Side-chain edits in a minibinder against a Streptomyces subtilisin inhibitor domain

A site made largely of β-strands and loops poses a mixed chemical problem. Nonpolar side chains lie beside charged ones and beside backbone groups that form hydrogen bonds with water, and a binder has to compensate for whatever water it displaces. Here the site belonged to a subtilisin inhibitor domain-containing protein from Streptomyces, and the binder was a 91-residue miniprotein.

Target sequence: MLTVGQGESRATATVQRAVTLSCMPGARGSHPDPQAACTQLRAVAGDFNAITATPSDRLCTKEWNPFVVTADGVWQGKRVSYSYTFANACAMNSDLDSVFAF

Starting binder: SLKELLKKAQKELSKEAKKLAEKYGGVAAVQIKNGEIEIIVLVPKENLKEVKKKLKKLIENVLREKFPGLSEKIVKFSIYSEDEQVYYGPQ

This is the structural model for those sequences.
Amino acid sequence: MLTVGQGESRATATVQRAVTLSCMPGARGSHPDPQAACTQLRAVAGDFNAITATPSDRLCTKEWNPFVVTADGVWQGKRVSYSYTFANACAMNSDLDSVFAF
Amino acid sequence: SLKELLKKAQKELSKEAKKLAEKYGGVAAVQIKNGEIEIIVLVPKENLKEVKKKLKKLIENVLREKFPGLSEKIVKFSIYSEDEQVYYGPQ
């Protein structure tokens, strides 16, 4: 399960969007582009930090209006419990790719 | 407004659904989509049936007690296995 919410942490955020994604067997779920999302996850070997925490040279305001992304479930037999907090929507939209593009 | 009432119901249902899911080793999310509330729950396979029963009661109780102006028909839910052994495919 993947979520995007407004708030400071996964514990306090109000979820705005949530989707399911499965990559085995084949790409499926309620994600709008499961094939692209699964391709990205395979390319980074399930390392969500390679998707969210990648440095960006984009200019965004320093406004604190945080958004949290989460991933929970199983990837290649291992439990996933991941979250990452962006300072604002500009920072989130600058760094997100197909996995969290929903 | 209906929009504000849905947001309040989302927050209350999210709090209760997360507590239920965590008790059974899982996670929950609640979103508003197309004027409806959708609850998504992932739990270990062995807990699917019990969580489904309790989630139905939870929704009924929260709406009756705190949101009597909302129909249960606007709340939908889906429950999935966290271990990818799916008894409930996409509906």

All structures, and the direction of every change in binding, were computed predictions that no measurement confirmed. Each mutant was made from, and compared with, the parent sequence, meaning the best design up to that point. Edited residues always belonged to the binder.

1. The edit Y87D replaced a loop tyrosine that had no lasting contact with the target. Affinity was expected to stay about the same, and the parent sequence was kept. D87 rested against target W75 and binder Y88 reached target M24, but these contacts brought no evident benefit.

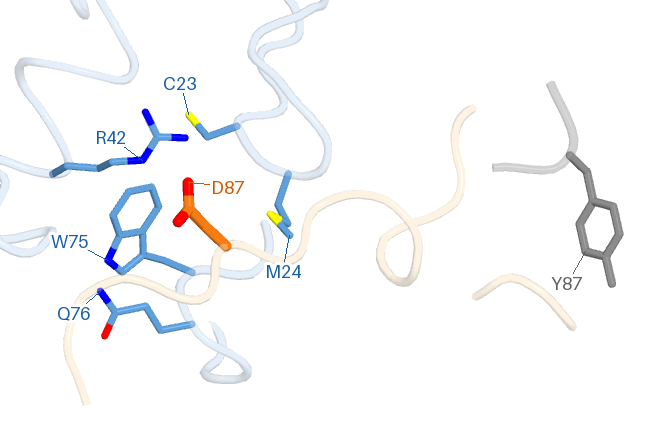
Y87D near target M24, W75 and Q76, with the old binder overlaid on the new pose, the old side chain in gray, the new one in orange and target residues in blue. Only one of the repeated predictions is pictured each time, with dashes for its possible hydrogen bonds; the text follows the consensus of the predictions, so the two can differ.

2. E82Y put an aromatic ring in place of a loop glutamate that had formed a salt bridge with target R79. This was expected to enhance affinity, and Y82 entered the parent sequence. The tyrosine lay against target G73, V74 and R79, the binder shifted, and its L42 met target D72. A ring covering this patch may have been worth more than an ion pair competing with water.

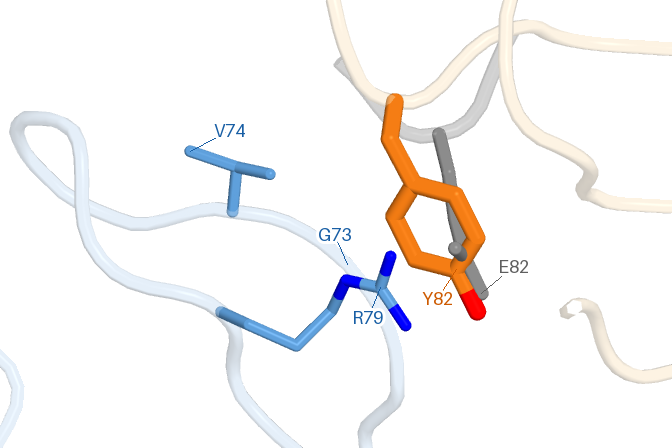
E82Y beside target G73, V74 and R79.

3. L42R/Y87Q changed a strand leucine that touched target D72 and a tyrosine that now grazed target L21 and S22. The pair was expected to reduce affinity sharply and was dropped. Binder R42 lay against target G73 with no salt bridge to D72, while Q87 touched target V74. Losing the leucine's fit may have hurt, though neither edit was tested alone.

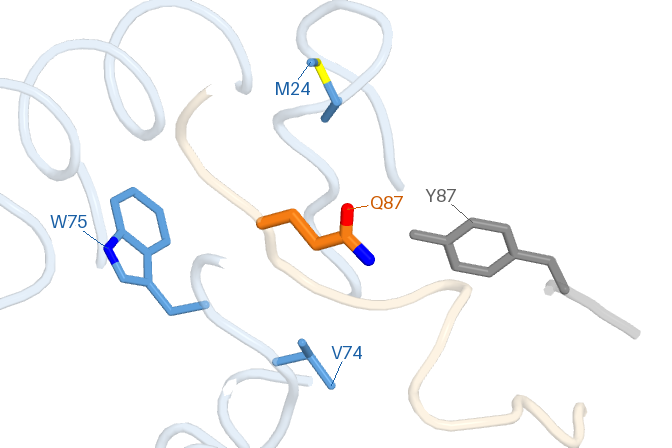
Y87Q with target M24, V74 and W75, the old binder overlaid on the new pose.

4. In the binder's first strand, Q31D replaced a glutamine that contacted target R17 and A18 and hydrogen-bonded to the A18 backbone. Reduced affinity was expected, so Q31 stayed. Aspartate kept the hydrogen bond and the R17 contact but no longer nestled against A18. The shorter, charged side chain probably fitted less well, despite new contacts from binder K33 and I40.

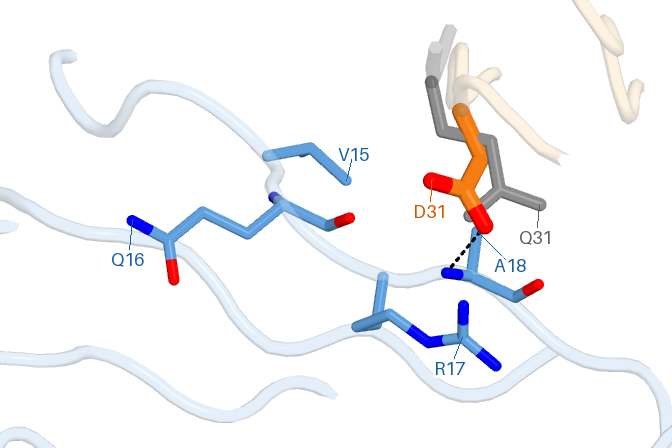
Q31D alongside target V15, Q16, R17 and A18.

5. V86F enlarged a loop valine that had no consistent partner on the target. The edit was expected to enhance affinity and was carried forward with Y82. F86 settled among target L2, L21, F48, A71, D72 and G73, and its backbone hydrogen-bonded to that of L21. Binder Y88 also reached target Q76. Burial of the ring in a largely nonpolar pocket was the likely source of the gain.

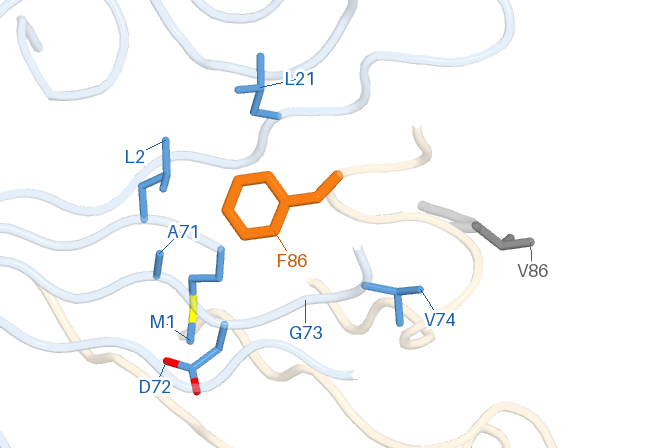
V86F among target L2, L21, A71, D72 and G73, the old binder overlaid on the new pose.

6. Y87V/Y88S removed two rings, the first lying against target M24 and the second against target W75 and Q76. Little change in affinity was expected, and the parent sequence stood. V87 still touched M24 and added backbone hydrogen bonds to target V74 and Q76, while S88 touched only W75. The new bonds may have offset the lost packing.

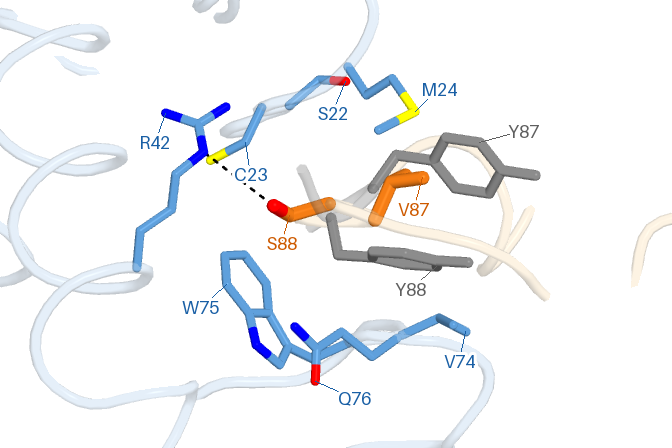
Y87V/Y88S near target M24, V74, W75 and Q76.

7. K18F/V30L altered a helix lysine that brushed target R10, A11 and A13 and a strand valine that brushed target V15. The mutant was expected to reduce affinity greatly and was set aside. F18 found no stable contact, and L30 remained marginal. Binder Q10 lost its hydrogen bond to the V15 backbone and binder Q31 left target R17, suggesting that added bulk had disturbed neighboring parts of the interface.

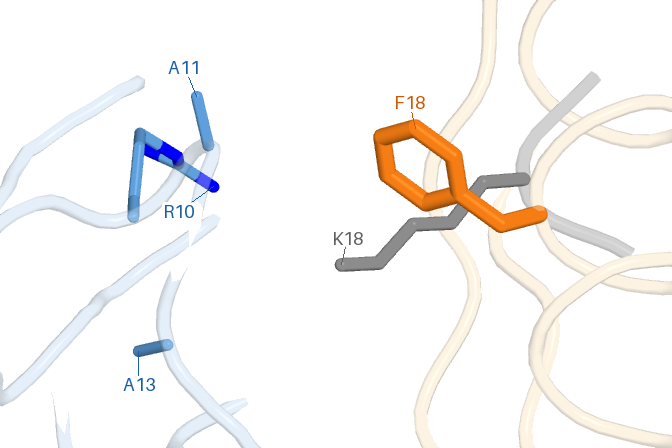
K18F with target R10, A11 and A13.

8. V30F/F86Y enlarged the same valine near target V15 and added a hydroxyl to the ring in the target's L2, L21 and F48 pocket. A large reduction in affinity was expected, and neither edit was kept. Y86 touched only target V74, F30 still just grazed V15, and binder Q10 again lost its hydrogen bond. The pocket may have rejected the hydroxyl, although V30F could have shared the blame.

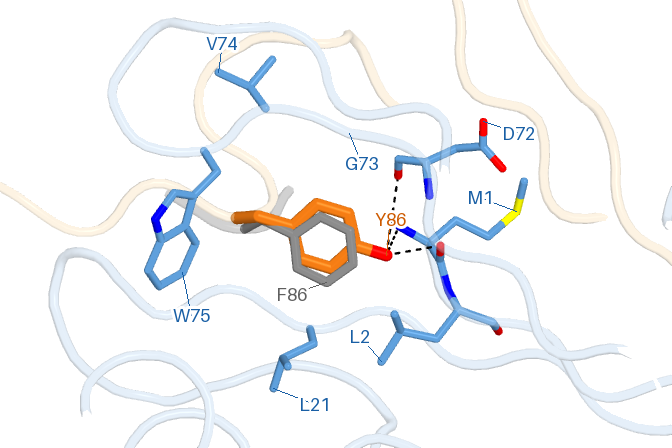
F86Y with target L2, L21, D72, G73 and V74.

9. Y80T/F86Y paired that substitution of the pocket phenylalanine with the shortening of a strand tyrosine that rested on target T20. Together they were expected to reduce affinity, leaving the parent sequence in place. T80 lost the T20 contact. Y86 made a backbone hydrogen bond to target C23 but again packed only against target V74. This fitted a poor match between hydroxyl and pocket, without isolating its cost.

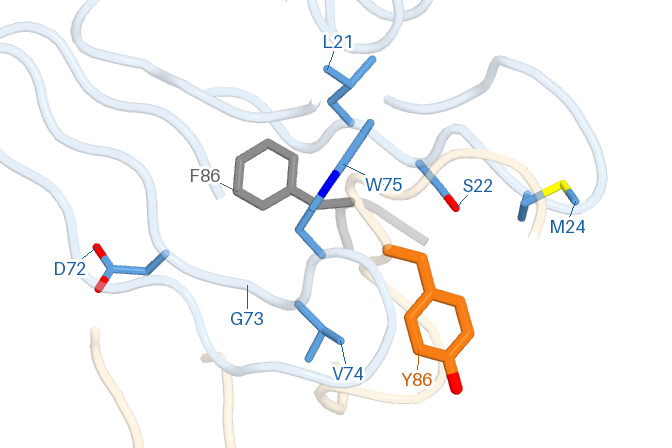
F86Y near target L21, S22, M24 and V74.

10. Y87R put a long, positive side chain where tyrosine had touched target M24. It was expected to reduce affinity and was discarded. R87 only skimmed target S22 and R28, while binder F86 lost its packing against target L21 and binder Y88 left target Q76. Repulsion from R28 or an unsettled loop could have been responsible.

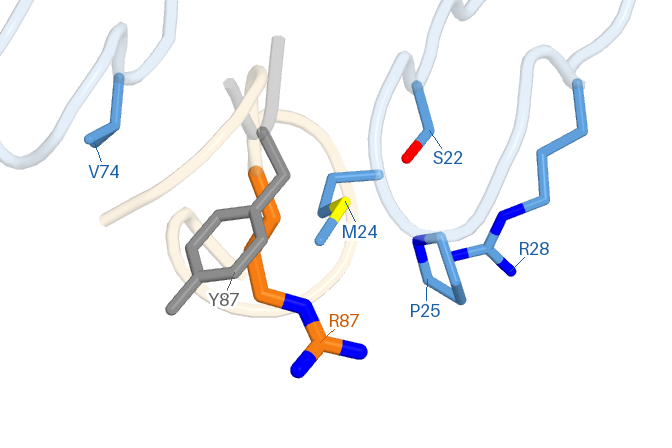
Y87R near target S22, M24 and R28.

11. G25D gave a side chain to a loop glycine whose backbone hydrogen-bonded to target R79. The expected affinity was essentially unchanged, so glycine remained. D25 kept that bond and added a salt bridge to R79, while binder F86 lost its packing against target L21. The ion pair perhaps did little more than repay the cost of shedding water.

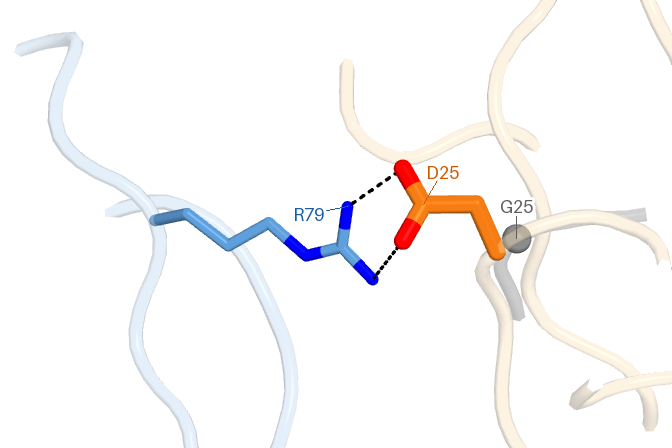
G25D beside target R79.

12. Y88K exchanged the tyrosine lying against target W75 and Q76 for lysine. This was expected to leave affinity about level, and the parent sequence did not change. Backbone hydrogen bonds formed from K88 to target G77 and from binder Y87 to Q76, and binder F86 reached target V80. These gains apparently just balanced the loss of the ring's contacts.

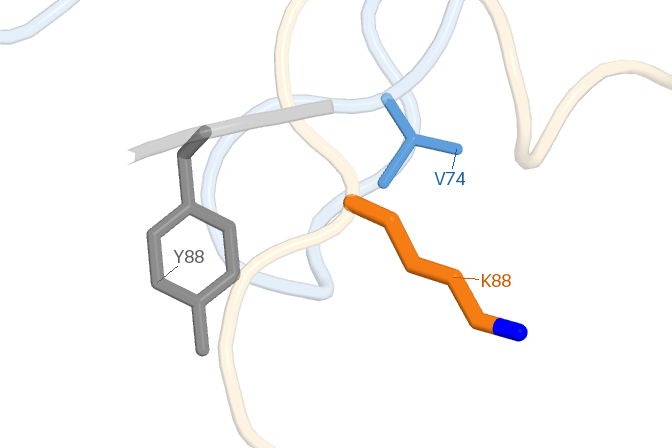
Y88K with target V74, the old binder overlaid on the new pose.

13. Y82D placed an acid where tyrosine had covered target G73, V74 and R79. The edit was expected to reduce affinity, and Y82 was retained. D82 formed a salt bridge with R79 but gave up the packing. As with the original glutamate, charge pairing seemed a poor substitute for a broad ring.

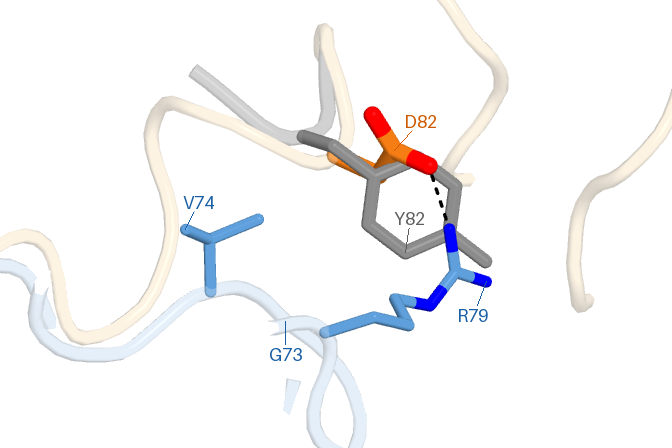
Y82D beside target G73, V74 and R79.

14. Y82R/Q85W changed that same tyrosine and a loop glutamine that touched target T20 and hydrogen-bonded to the backbone of target M1, L21 and V74. Affinity was expected to fall steeply, and both edits were dropped. R82 paired with target D72 but sat close to the like-charged R79. W85 lay along target T20, L21 and S22, keeping only the V74 hydrogen bond. Repulsion, lost bonds or both may have outweighed the additions, which included a salt bridge from binder D83 to R79.

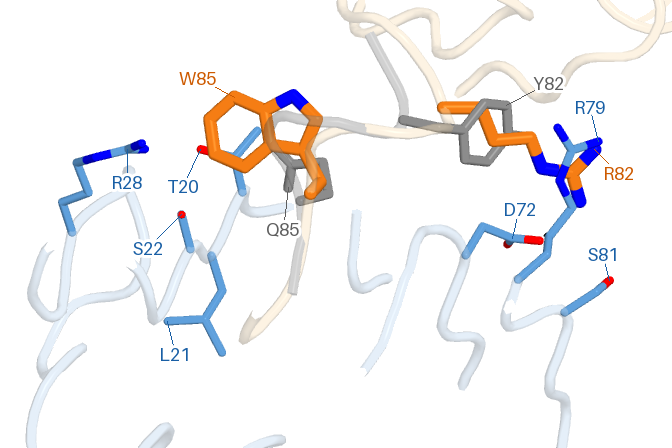
Y82R/Q85W with target T20, L21, S22, D72 and R79.

15. Q10M/Y82N replaced the helix glutamine bonded to the target's V15 backbone and the ring over target G73, V74 and R79. This combination was expected to reduce affinity severely and went no further. M10 merely brushed target T14, and N82 hardly reached the tyrosine's former partners. Methionine cannot replace an amide's hydrogen bond and asparagine covers little surface, so both edits plausibly contributed.

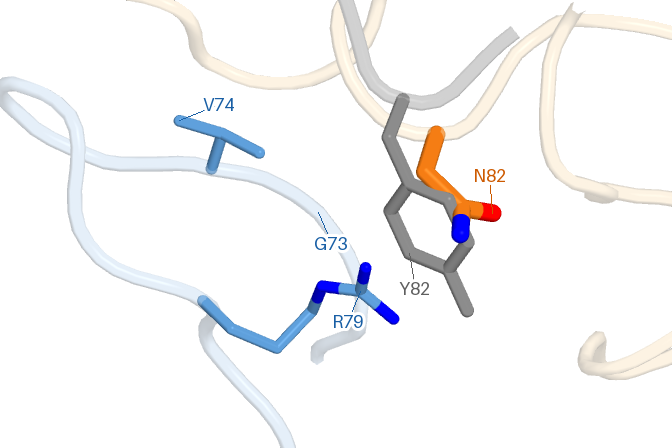
Y82N with target G73, V74 and R79.

16. V27F/A28V enlarged adjacent strand residues, a valine against target M1 and D72 and an alanine in faint contact with M1. Greatly reduced affinity was expected, so the parent sequence was kept. F27 touched D72 alone, V28 had no lasting partner, and binder Q31 lost target R17. The strand probably had too little room for the combined bulk.

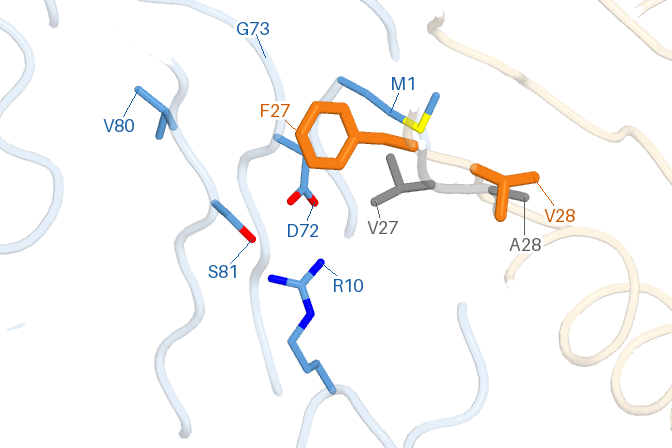
V27F/A28V near target M1, D72 and G73.

17. Y87D/Y88K replaced the tyrosine on target M24 and its neighbor on target W75 and Q76. The pair was expected to enhance affinity, and both edits joined the parent sequence. D87 lay against W75, made backbone hydrogen bonds with target V74 and Q76, and formed a further hydrogen bond to Q76. K88 bonded backbone to backbone with target G77, and binder F86 reached target V80. The two edits may have cooperated to align the loop with the target's backbone. Each had been neutral alone, although Y87D was tested before Y82 and F86 were present.

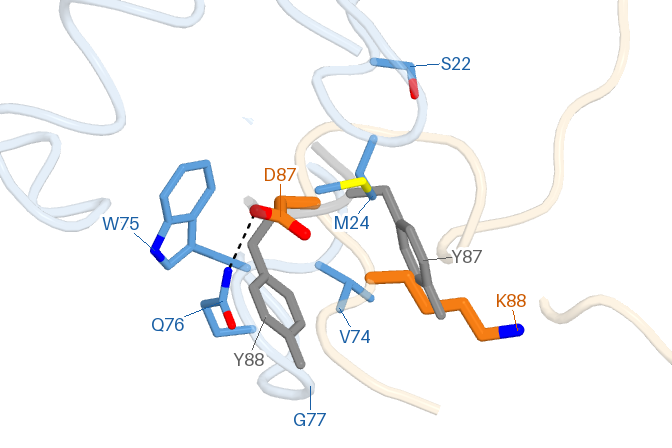
Y87D/Y88K alongside target V74, W75, Q76 and G77.

18. D87L made a nonpolar residue of the aspartate that engaged target V74, W75 and Q76. The change was expected to reduce affinity, and D87 stayed. L87 abandoned those partners, touching target F48 and V80 and bonding to the backbone of target L21. These were also partners of binder F86, so leucine may have been drawn toward the pocket and pulled the loop out of register.

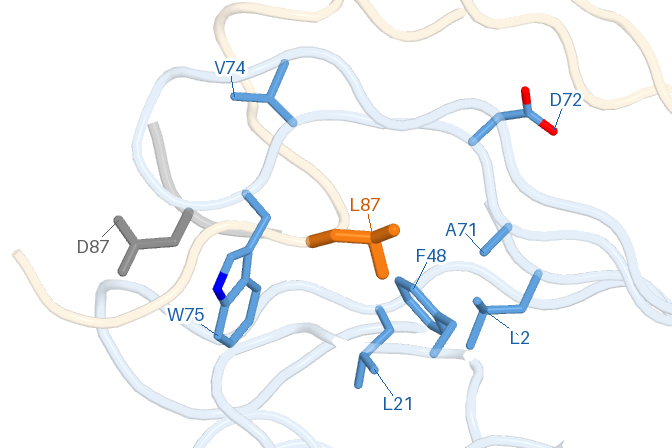
D87L with target L21, F48, V74 and W75, the old binder overlaid on the new pose.

19. F86W enlarged the ring surrounded by target L2, L21, F48, V80 and the stretch from A71 to W75. A reduction in affinity was expected, and phenylalanine was kept. W86 held the same partners and added a backbone hydrogen bond to target M24, so its own contacts did not explain the result. The larger ring may have displaced other binder residues, since L42, Y82 and Q85 lost packing against target M1, D72 and T20, respectively.

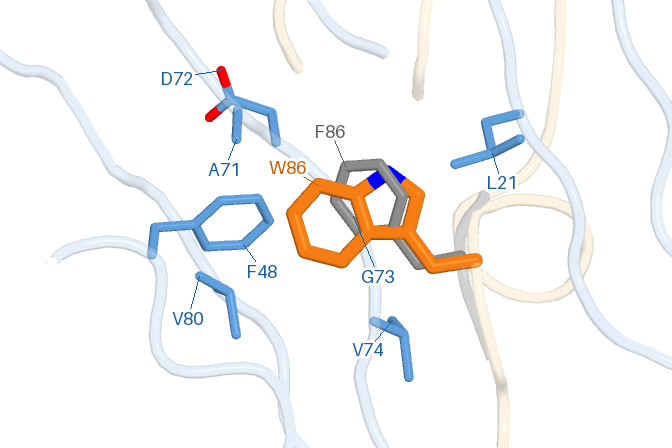
F86W among target L21, F48, A71, V74 and V80.

The best design was mutant 17, which carried E82Y/V86F/Y87D/Y88K. Together these edits were expected to enhance affinity greatly over the starting binder, and the interface was predicted with confidence.

Final binder: SLKELLKKAQKELSKEAKKLAEKYGGVAAVQIKNGEIEIIVLVPKENLKEVKKKLKKLIENVLREKFPGLSEKIVKFSIYSYDEQFDKGPQ

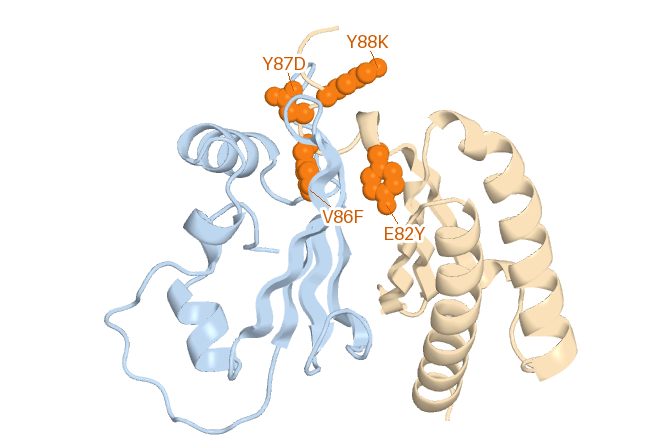
The final complex, with the target in pale blue, the binder in pale orange and the side chains from E82Y/V86F/Y87D/Y88K as orange spheres.

The predictions favored a binder with two aromatic anchors. Phenylalanine at position 86 occupied the pocket around target L2, L21, F48 and V80, where valine seemed too small, tryptophan too large and tyrosine, tested only alongside other edits, probably too polar. Tyrosine at position 82 covered target D72, G73 and R79, hydrogen-bonded to R79, and outperformed both acids.

Around those anchors, the models favored polar loop residues that followed the target's backbone: Q85, then D87 together with K88, bonding to target V74, Q76 and G77. Elsewhere, the amides of binder Q10 and Q31 bonded to the backbone of target V15 and A18. The binder's aliphatic V27, A29, I40 and L42 gathered around target M1, and its Y80 covered target T20.

The predictions disfavored leucine or arginine at binder position 87 and aspartate at 31. They also disfavored the double mutants that added bulk at 27, 28 or 30 or a charge at 42, though those edits were never isolated. Salt bridges to target R79 brought no predicted advantage, and an added contact was a poor guide unless the rest of the interface stayed in place.